Substitutions in a nanobody against a bacterial cupin domain protein

The starting design is a nanobody that rests on a bacterial cupin domain protein through all three of its binding loops, CDR1, CDR2 and CDR3.

Target sequence: MGAAATRPYLVRHLRDAAVVACPCGVSHRIFTRADTPVANLHVTEITDSRKHFHRKSSEYYYILEGSGHMELGDDVIPVEPGTAVIIPPGTAHRAYGNLKALIVVIPAAEHGDEYFADAGQGPAQTR

Starting nanobody: EVQLQASGGGLVQAGGSLRLSCAASGSDFKILVTAWYRQSPGKERELVAKSTKFNKYYADSVKGRFTISNDAAKNTVDLQMNSLKPEDTAVYYCNALVVIIRDDDWESADVWGQGTQVTVSS

The two are predicted to dock like this:
């Protein structure tokens, strides 16, 4: 409610981001659709994500720390700090290992736009 | 169901040290975030330290004096408190964000331990 709340920009530190936990790891949701429809910006710590795809959004991954692998469609590639990946809608993907990644979702994720490749075509449940 | 048990509190002279321990128990769970909070009478509970696999955070008032650490073999998270001051006197609570795997589904839970009293005398 102060004067700072009307600034033409947003600043949020990773330590202040909302935290979402899943079996895959933990996601620090720095900017989401609540802030802007343009894109999500997350830093996610991943041990093993379930293979999934989106019908509307593309995802950019940039590996910040750690090492592991990504499944991209039928391919498996090793990833390390500095690896960047663009994942278009419809491409199933999975990350595993011990990874800290910057993830940008474009446009910002709509609720229910996550589908599991091994559970059919219905929207994924998230907790 | 996941339960947390905090222990290790007590009375200590200023300048002394204590080690708090938080033990997690339950079936088919995974700990993703651990934290220690403290609360003095008449004040709000405040975050002291927080840990994820790649990130650690400490409140400015304890930075350099307190260290959060995990012991996977004992399924515990500890808070080593050095150079204690009277203003560190509080009830300390451990906290964890966990995921619980059930059937072909899962849920997350924000779990709290019982408090343990730390008293630092001048």
């Amino acid at each position: 409610m102060g004067a700072a709340a009307t600034r033409p920009y947003l600043v949020r530190h990773l330590r202040d981001a909302a935290v979402v936990a899943c079996p895959c790891g933990v996601s620090h949701r720095i900017f989401t659709r609540a802030d802007t429809p343009v894109a999500n910006l997350h830093v996610t710590e991943i041990t093993d994500s379930r293979k999934h795809f989106h019908r509307k959004s593309s995802e950019y991954y940039y590996i910040l720390e750690g090492s592991g692998h990504m499944e991209l469609g039928d391919d498996v590639i090793p990833v390390e700090p500095g690896t960047a990946v663009i994942i278009p809608p419809g491409t199933a993907h999975r990350a595993y290992g011990n990874l800290k990644a910057l993830i940008v979702v474009i446009p910002a994720a709509e609720h229910g736009d996550e589908y599991f490749a091994d559970a059919g075509q219905g929207p994924a449940q998230t907790r | 169901e996941v339960q947390l048990q905090a222990s290790g509190g007590g009375l200590v002279q200023a300048g002394g040290s204590l080690r708090l321990s938080c033990a997690a128990s339950g079936s088919d769970f995974k700990i993703l975030v651990t934290a220690w909070y403290r609360q003095s009478p008449g004040k709000e509970r405040e975050l002291v330290a927080k840990s994820t696999k790649f990130n650690k955070y400490y409140a400015d008032s304890v930075k350099g004096r307190f260290t959060i650490s995990n012991d996977a073999a004992k399924n515990t998270v500890d808070l080593q408190m050095n150079s204690l001051k009277p203003e560190d006197t509080a009830v300390y609570y451990c906290n964890a964000l966990v995921v619980i795997i059930r059937d072909d589904d899962w849920e997350s839970a924000d779990v709290w331990g019982q408090g343990t009293q730390v008293t630092v005398s001048s």

Numbering is sequential along each chain, not by an antibody scheme. CDR2 lies against the target's Glu45, Asn98 and Lys100 and reaches its helical Arg15. CDR1 and CDR3 cover the target's stretch from Val19 to Gly25, and CDR3 also meets its Arg127. All structures and outcomes here are computed, and no experiment confirms them. Each trial makes substitutions in the incumbent, the best nanobody so far, and is compared with it.

1. What happens on changing tyrosine 57 to aspartate in CDR2 and arginine 102 to phenylalanine in CDR3? Predicted affinity is higher, and the pair is carried forward. Tyr57 packed against the target's Arg15, whereas Asp57 forms a salt bridge with it. Position 102 has no steady contact before or after, so charge pairing is the likelier cause, though it is not tested alone.

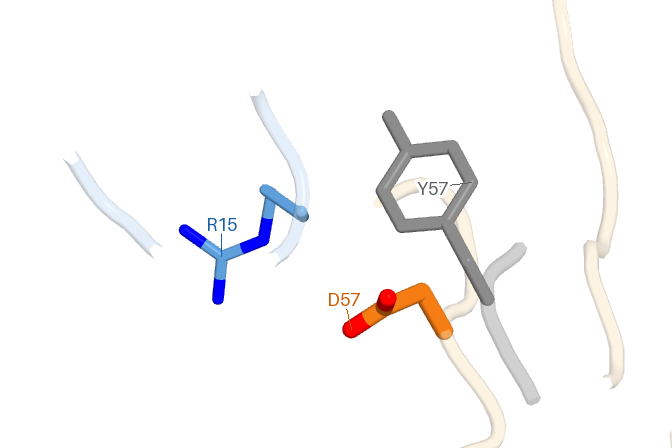
Tyrosine 57 to aspartate beside Arg15, with the old side chain gray, the new one orange and the target blue. These views use one predicted model apiece and draw its polar contacts as dashes; a bond that most other predictions lack is treated as absent in the text.

2. What about leucine 32 to proline (CDR1), lysine 53 to glutamate (CDR2), and aspartate 105 to tyrosine and glutamate 107 to lysine (CDR3)? The predicted effect is strongly negative, and no reliable pose emerges. Leu32 packed on the target's Ala21, Lys53 met its Glu45 and Asn98, Asp105 paired with its Arg127, and Glu107 grazed that arginine. Proline may strain the loop and Glu53 may repel Glu45, but the causes cannot be separated.

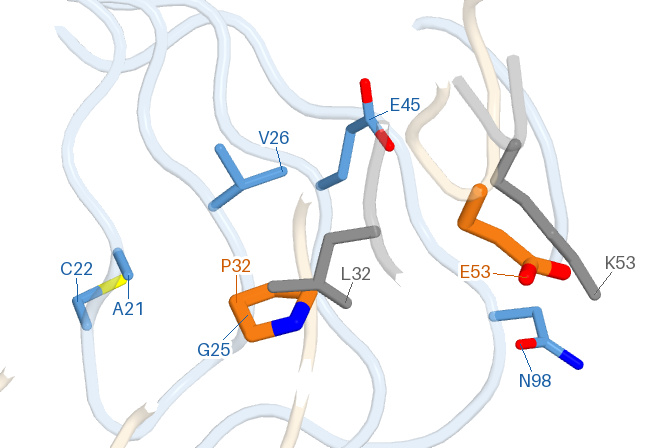
Leucine 32 to proline and lysine 53 to glutamate, with the target's Ala21, Glu45 and Asn98.

3. How does threonine 52 to arginine in CDR2 fare? It comes out far behind in the prediction. Thr52 hydrogen-bonded to the target's Glu45, and the variant cannot be placed with confidence. Although arginine complements glutamate's charge, this spot probably suits a short hydroxyl side chain better.

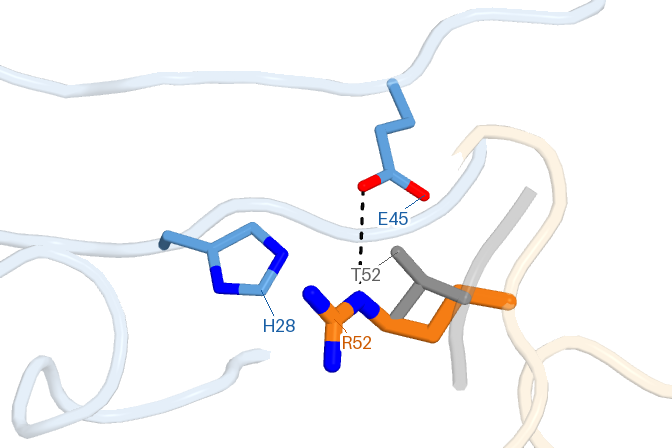
Threonine 52 to arginine, with the target's His28 and Glu45.

4. What does serine 108 to tyrosine in CDR3 do? It is expected to reduce affinity sharply. Ser108 only brushed the target's Ala21, yet with tyrosine the modelled pose becomes uncertain. A light contact need not mean room for an aromatic ring.

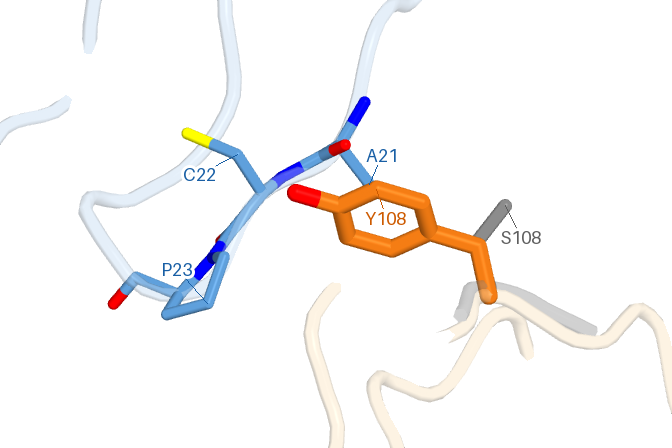
Serine 108 to tyrosine, overlaid on the earlier design's pose, with the target's Ala21, Cys22 and Pro23.

5. What follows from leucine 32 to lysine in CDR1? The substitution is computed to be favorable and joins the incumbent. Lys32 keeps leucine's packing on the target's Ala21, adds its Val26 and hydrogen-bonds to its Pro23 backbone. The binder's Val33 also gains Val26, while its Lys30 gives up a bond to Pro23 and its Phe54 leaves the target's Gly66. Lysine seems to do two jobs, packing with its stem and bonding with its tip.

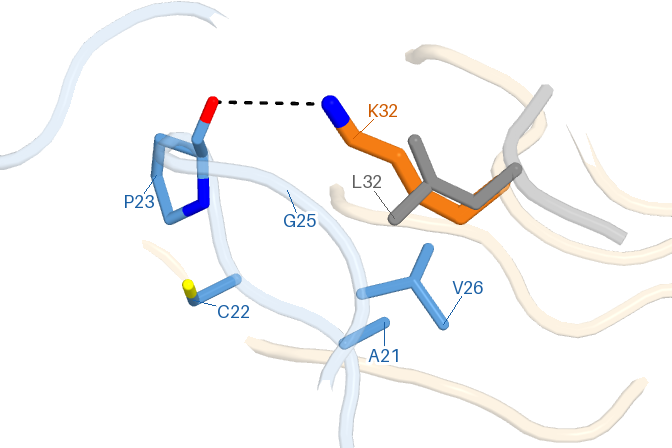
Leucine 32 to lysine, with the target's Ala21, Pro23 and Val26.

6. How do lysine 53 to arginine (CDR2) and valine 99 to leucine (CDR3) compare? Predicted affinity is lower. Arg53 keeps lysine's contacts with the target's Glu45 and Asn98 and adds its Thr47, while Leu99 covers Ala21 to Pro23 as valine did. The binder gains contacts along the target's Val19 to Ala21, but its Lys32 and Asn55 lose hydrogen bonds to Pro23 and Glu45, respectively, which may outweigh the gains.

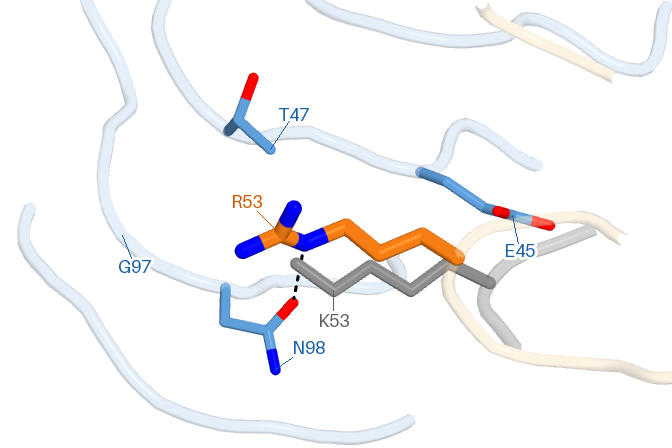
Lysine 53 to arginine, with the target's Glu45, Thr47 and Asn98.

7. What comes of lysine 50 to methionine with asparagine 55 to serine, both in CDR2? The pair is computed to be highly unfavorable, with no dependable pose. Lys50 hydrogen-bonded to the target's Arg15 backbone, and Asn55 to its Glu45 and Lys100. Methionine lacks lysine's donor group and serine has less reach than asparagine, so either could be responsible.

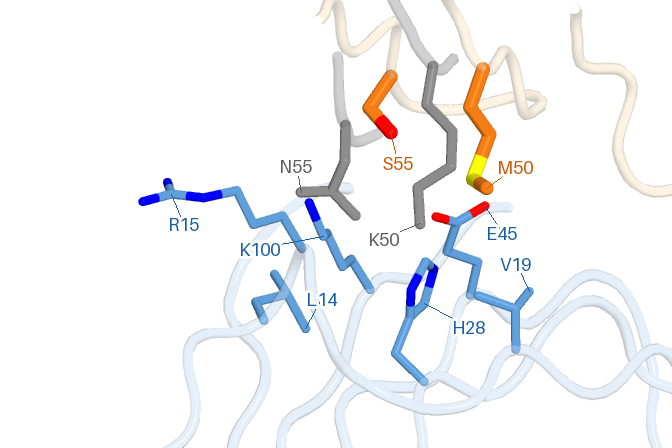
Lysine 50 to methionine and asparagine 55 to serine, with the target's Arg15, Glu45 and Lys100.

8. What is the effect of aspartate 110 to asparagine in CDR3? Predicted affinity is essentially unchanged, and the incumbent stays. Neither side chain steadily touches the target, which fits a charge that matters little to the interface.

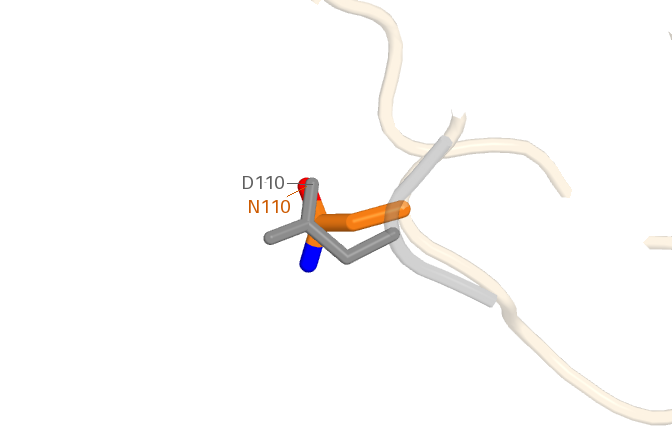
Aspartate 110 to asparagine, with no target residue near enough to draw.

9. What happens with asparagine 55 to arginine (CDR2) and valine 99 to methionine (CDR3)? The design falls far behind in the prediction. Arg55 replaces hydrogen bonds to the target's Glu45 and Lys100 with a positive charge near that lysine, and Met99 keeps the target's Cys22 and Pro23 but loses Ala21. Despite a few new contacts elsewhere, the binder's Lys53 and Phe54 both lose their backbone bonds to Glu45, suggesting that repulsion may unseat CDR2.

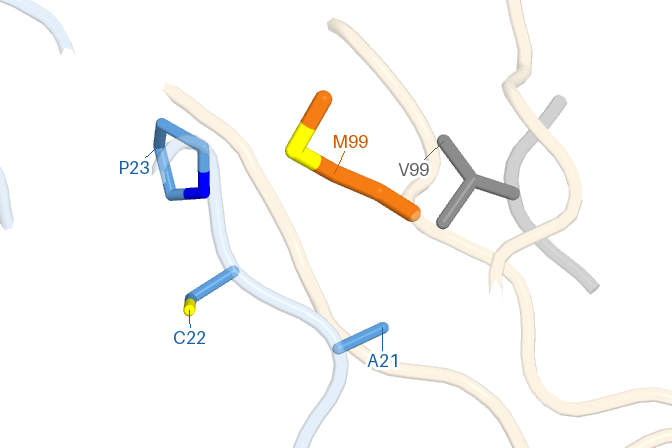
Valine 99 to methionine, with the target's Ala21, Cys22 and Pro23.

10. What about phenylalanine 54 to aspartate and asparagine 55 to tyrosine in CDR2? They are expected to reduce affinity greatly. Asp54 retains the backbone bond to the target's Glu45, but loses the ring's packing on Glu65, Asn98 and Leu99 and puts like charges together at Glu45. Tyr55 gives up asparagine's bond to Glu45, keeps the one to Lys100 and gains packing that includes the target's Leu14 and His28. Aspartate looks the likelier culprit, though neither is isolated.

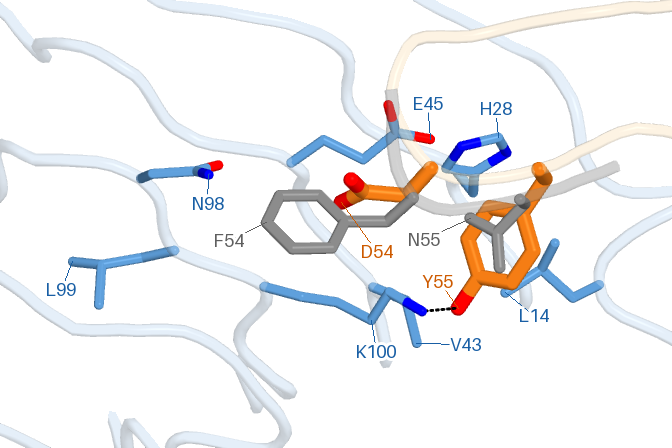
Phenylalanine 54 to aspartate and asparagine 55 to tyrosine, with the target's Leu14, His28, Glu45 and Lys100.

11. How does lysine 53 to threonine in CDR2 turn out? Predicted affinity is much lower. The backbone bond to the target's Glu45 survives, but the hydrogen bond and packing with its Asn98 disappear. Lost reach or lost positive charge may contribute, though reach alone cannot suffice, since arginine kept those contacts in a design that also fell behind.

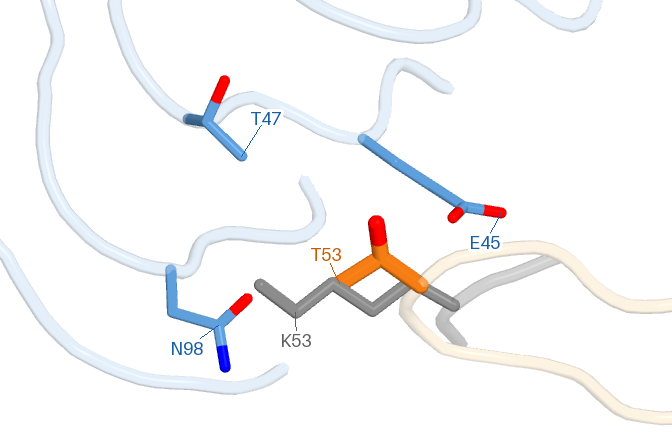
Lysine 53 to threonine, with the target's Glu45, Thr47 and Asn98.

12. What results from lysine 30 to aspartate (CDR1), asparagine 55 to leucine (CDR2), and isoleucine 101 to phenylalanine and serine 108 to threonine (CDR3)? Together they are expected to enhance affinity, and all four enter the incumbent. Leu55 trades hydrogen bonds to the target's Glu45 and Lys100 for packing on its Leu14 and His28. Phe101 reaches the target's Pro23, where isoleucine had no steady contact, and Thr108 rests on the Ala21 that serine only brushed. Position 30 stays clear, and the binder's Asp57 regains a salt bridge to Arg15 that had lapsed. Added nonpolar contact plausibly helps, but no single substitution can be credited.

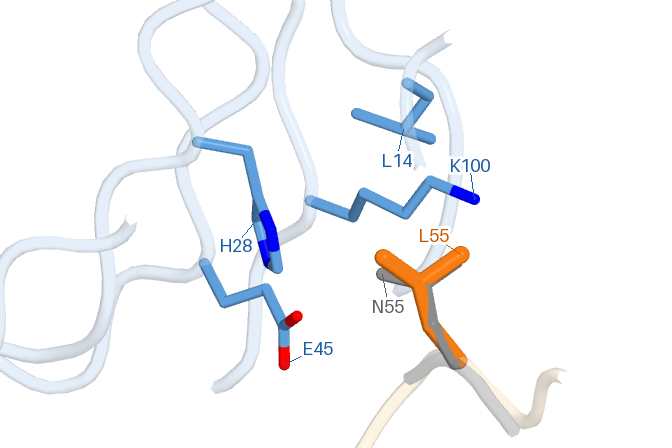
Asparagine 55 to leucine, with the target's Leu14, His28, Glu45 and Lys100.

13. What does threonine 52 to isoleucine in CDR2 do? The predicted effect is severely negative, leaving no trustworthy pose. Isoleucine branches like threonine but is larger and lacks the hydroxyl to bond with the target's Glu45. As with arginine, the result points to a need for a small polar residue.

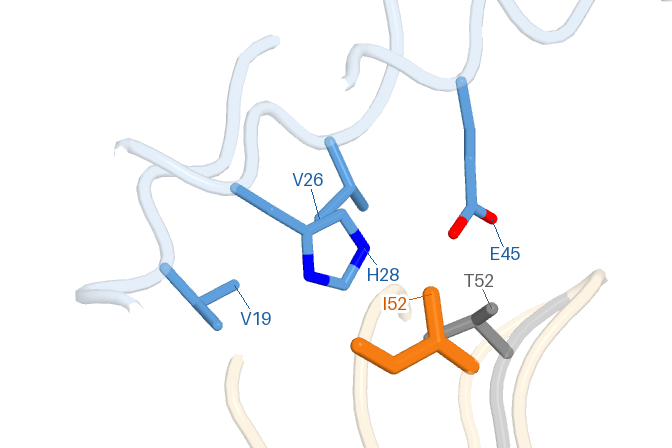
Threonine 52 to isoleucine, with the target's Val26, His28 and Glu45.

14. How do lysine 32 to arginine (CDR1), leucine 55 to glutamine (CDR2), and valine 99 to tyrosine and tryptophan 106 to tyrosine (CDR3) fare? The set is computed to be very unfavorable. Arg32 shifts its hydrogen bonding from the target's Pro23 to the Cys22 and Gly25 backbone, and Gln55 exchanges packing on Leu14 and His28 for a bond to Lys100. Tyr99 keeps valine's contacts, but Tyr106 loses Cys22. The binder's Phe101 also leaves Pro23 and its Asp57 salt bridge breaks, so the cost may be spread widely.

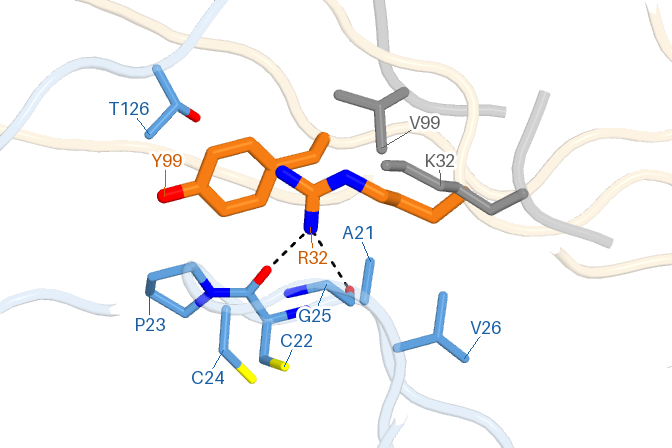
Lysine 32 to arginine and valine 99 to tyrosine, with the target's Ala21 through Val26.

15. What about lysine 53 to leucine and aspartate 57 to histidine (CDR2), with valine 99 to leucine and threonine 108 to glutamate (CDR3)? This design comes out behind in the prediction. Leu53 keeps the backbone bond to the target's Glu45, while His57 touches its Arg15 without a salt bridge. Leu99 adds packing on the target's Ala21, and Glu108 adds a bond to that residue's backbone. The binder's Lys32 and Lys50 lose their bonds to the target backbone, and the polar losses probably outweigh the additions.

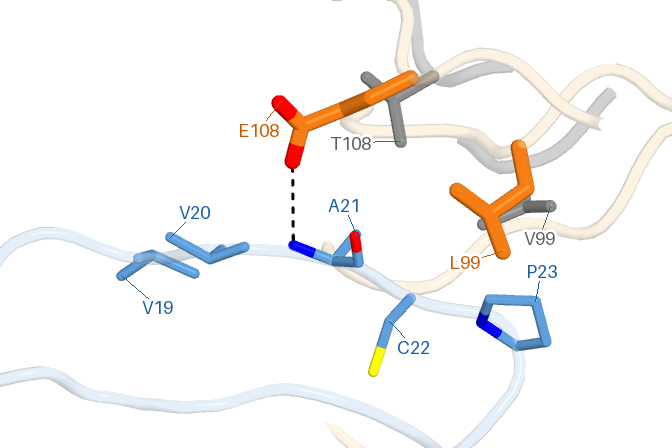
Valine 99 to leucine and threonine 108 to glutamate, with the target's Val19 through Pro23.

16. What follows from lysine 32 to leucine (CDR1) and leucine 55 to phenylalanine (CDR2)? Predicted affinity is far lower, and the pose is unresolved. Leucine cannot make Lys32's bond to the target's Pro23, and phenylalanine may crowd the Leu14 and His28 surface that Leu55 covered. Earlier designs held a pose with Leu32 or with Tyr55, so neither explanation is complete.

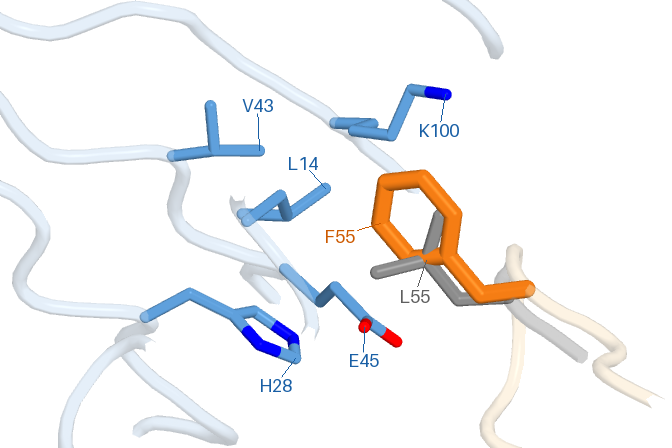
Leucine 55 to phenylalanine, with the target's Leu14, His28 and Lys100.

17. What comes of threonine 52 to isoleucine and leucine 55 to arginine (CDR2), with valine 99 to leucine and phenylalanine 101 to proline (CDR3)? The predicted effect is heavily negative, with no convincing placement. The replaced residues met the target at Glu45 (Thr52), Leu14 and His28 (Leu55), Cys22 (Val99) and Pro23 (Val99 and Phe101). Ile52 alone already disrupted the pose, so the other three cannot be judged.

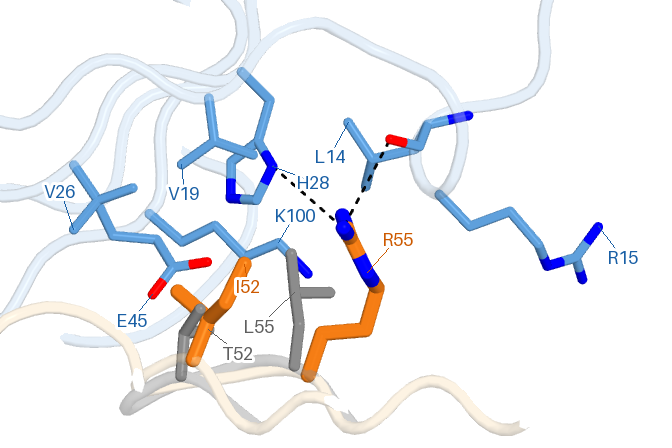
Threonine 52 to isoleucine and leucine 55 to arginine, with the target's Leu14, His28, Glu45 and Lys100.

The best design is the incumbent from trial 12, which also carries the substitutions of trials 1 and 5. Its predicted affinity is far higher than the starting design's, and its interface is modelled with confidence.

Final nanobody: EVQLQASGGGLVQAGGSLRLSCAASGSDFDIKVTAWYRQSPGKERELVAKSTKFLKDYADSVKGRFTISNDAAKNTVDLQMNSLKPEDTAVYYCNALVVIFFDDDWETADVWGQGTQVTVSS

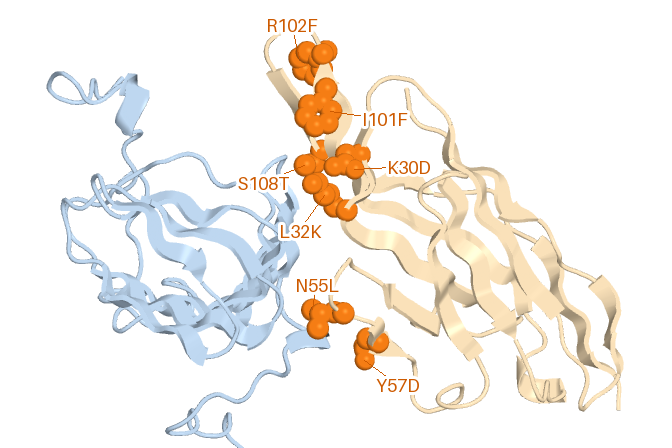
The final complex, with the target pale blue, the binder pale orange and side chains that differ from the start as orange spheres.

What does this target want from a binder? The predictions favor a CDR2 anchored on the target's Glu45 by the Thr52 hydroxyl and the backbone of positions 53 and 54. They favor lysine at 53, although its side chain's role is unclear, and the Phe54 ring spread over the target's Glu65 and Asn98 to Lys100. Leu55 covers the target's Leu14 and His28, while Asp57 pairs with its Arg15 and Lys50 bonds to that residue's backbone.

Along the target's Ala21 to Val26, the predictions favor Lys32, which both packs and hydrogen-bonds, together with close packing from the binder's Val33, Leu97, Val99, Phe101, Trp106 and Thr108. Single substitutions give the firmest support for Lys32, Thr52 and Lys53, and they argue against arginine or isoleucine at 52, threonine at 53 and tyrosine at 108. Combined trials suggest, less certainly, avoiding larger residues at 99, negative charge beside the target's Glu45 and positive charge at 55 beside its Lys100.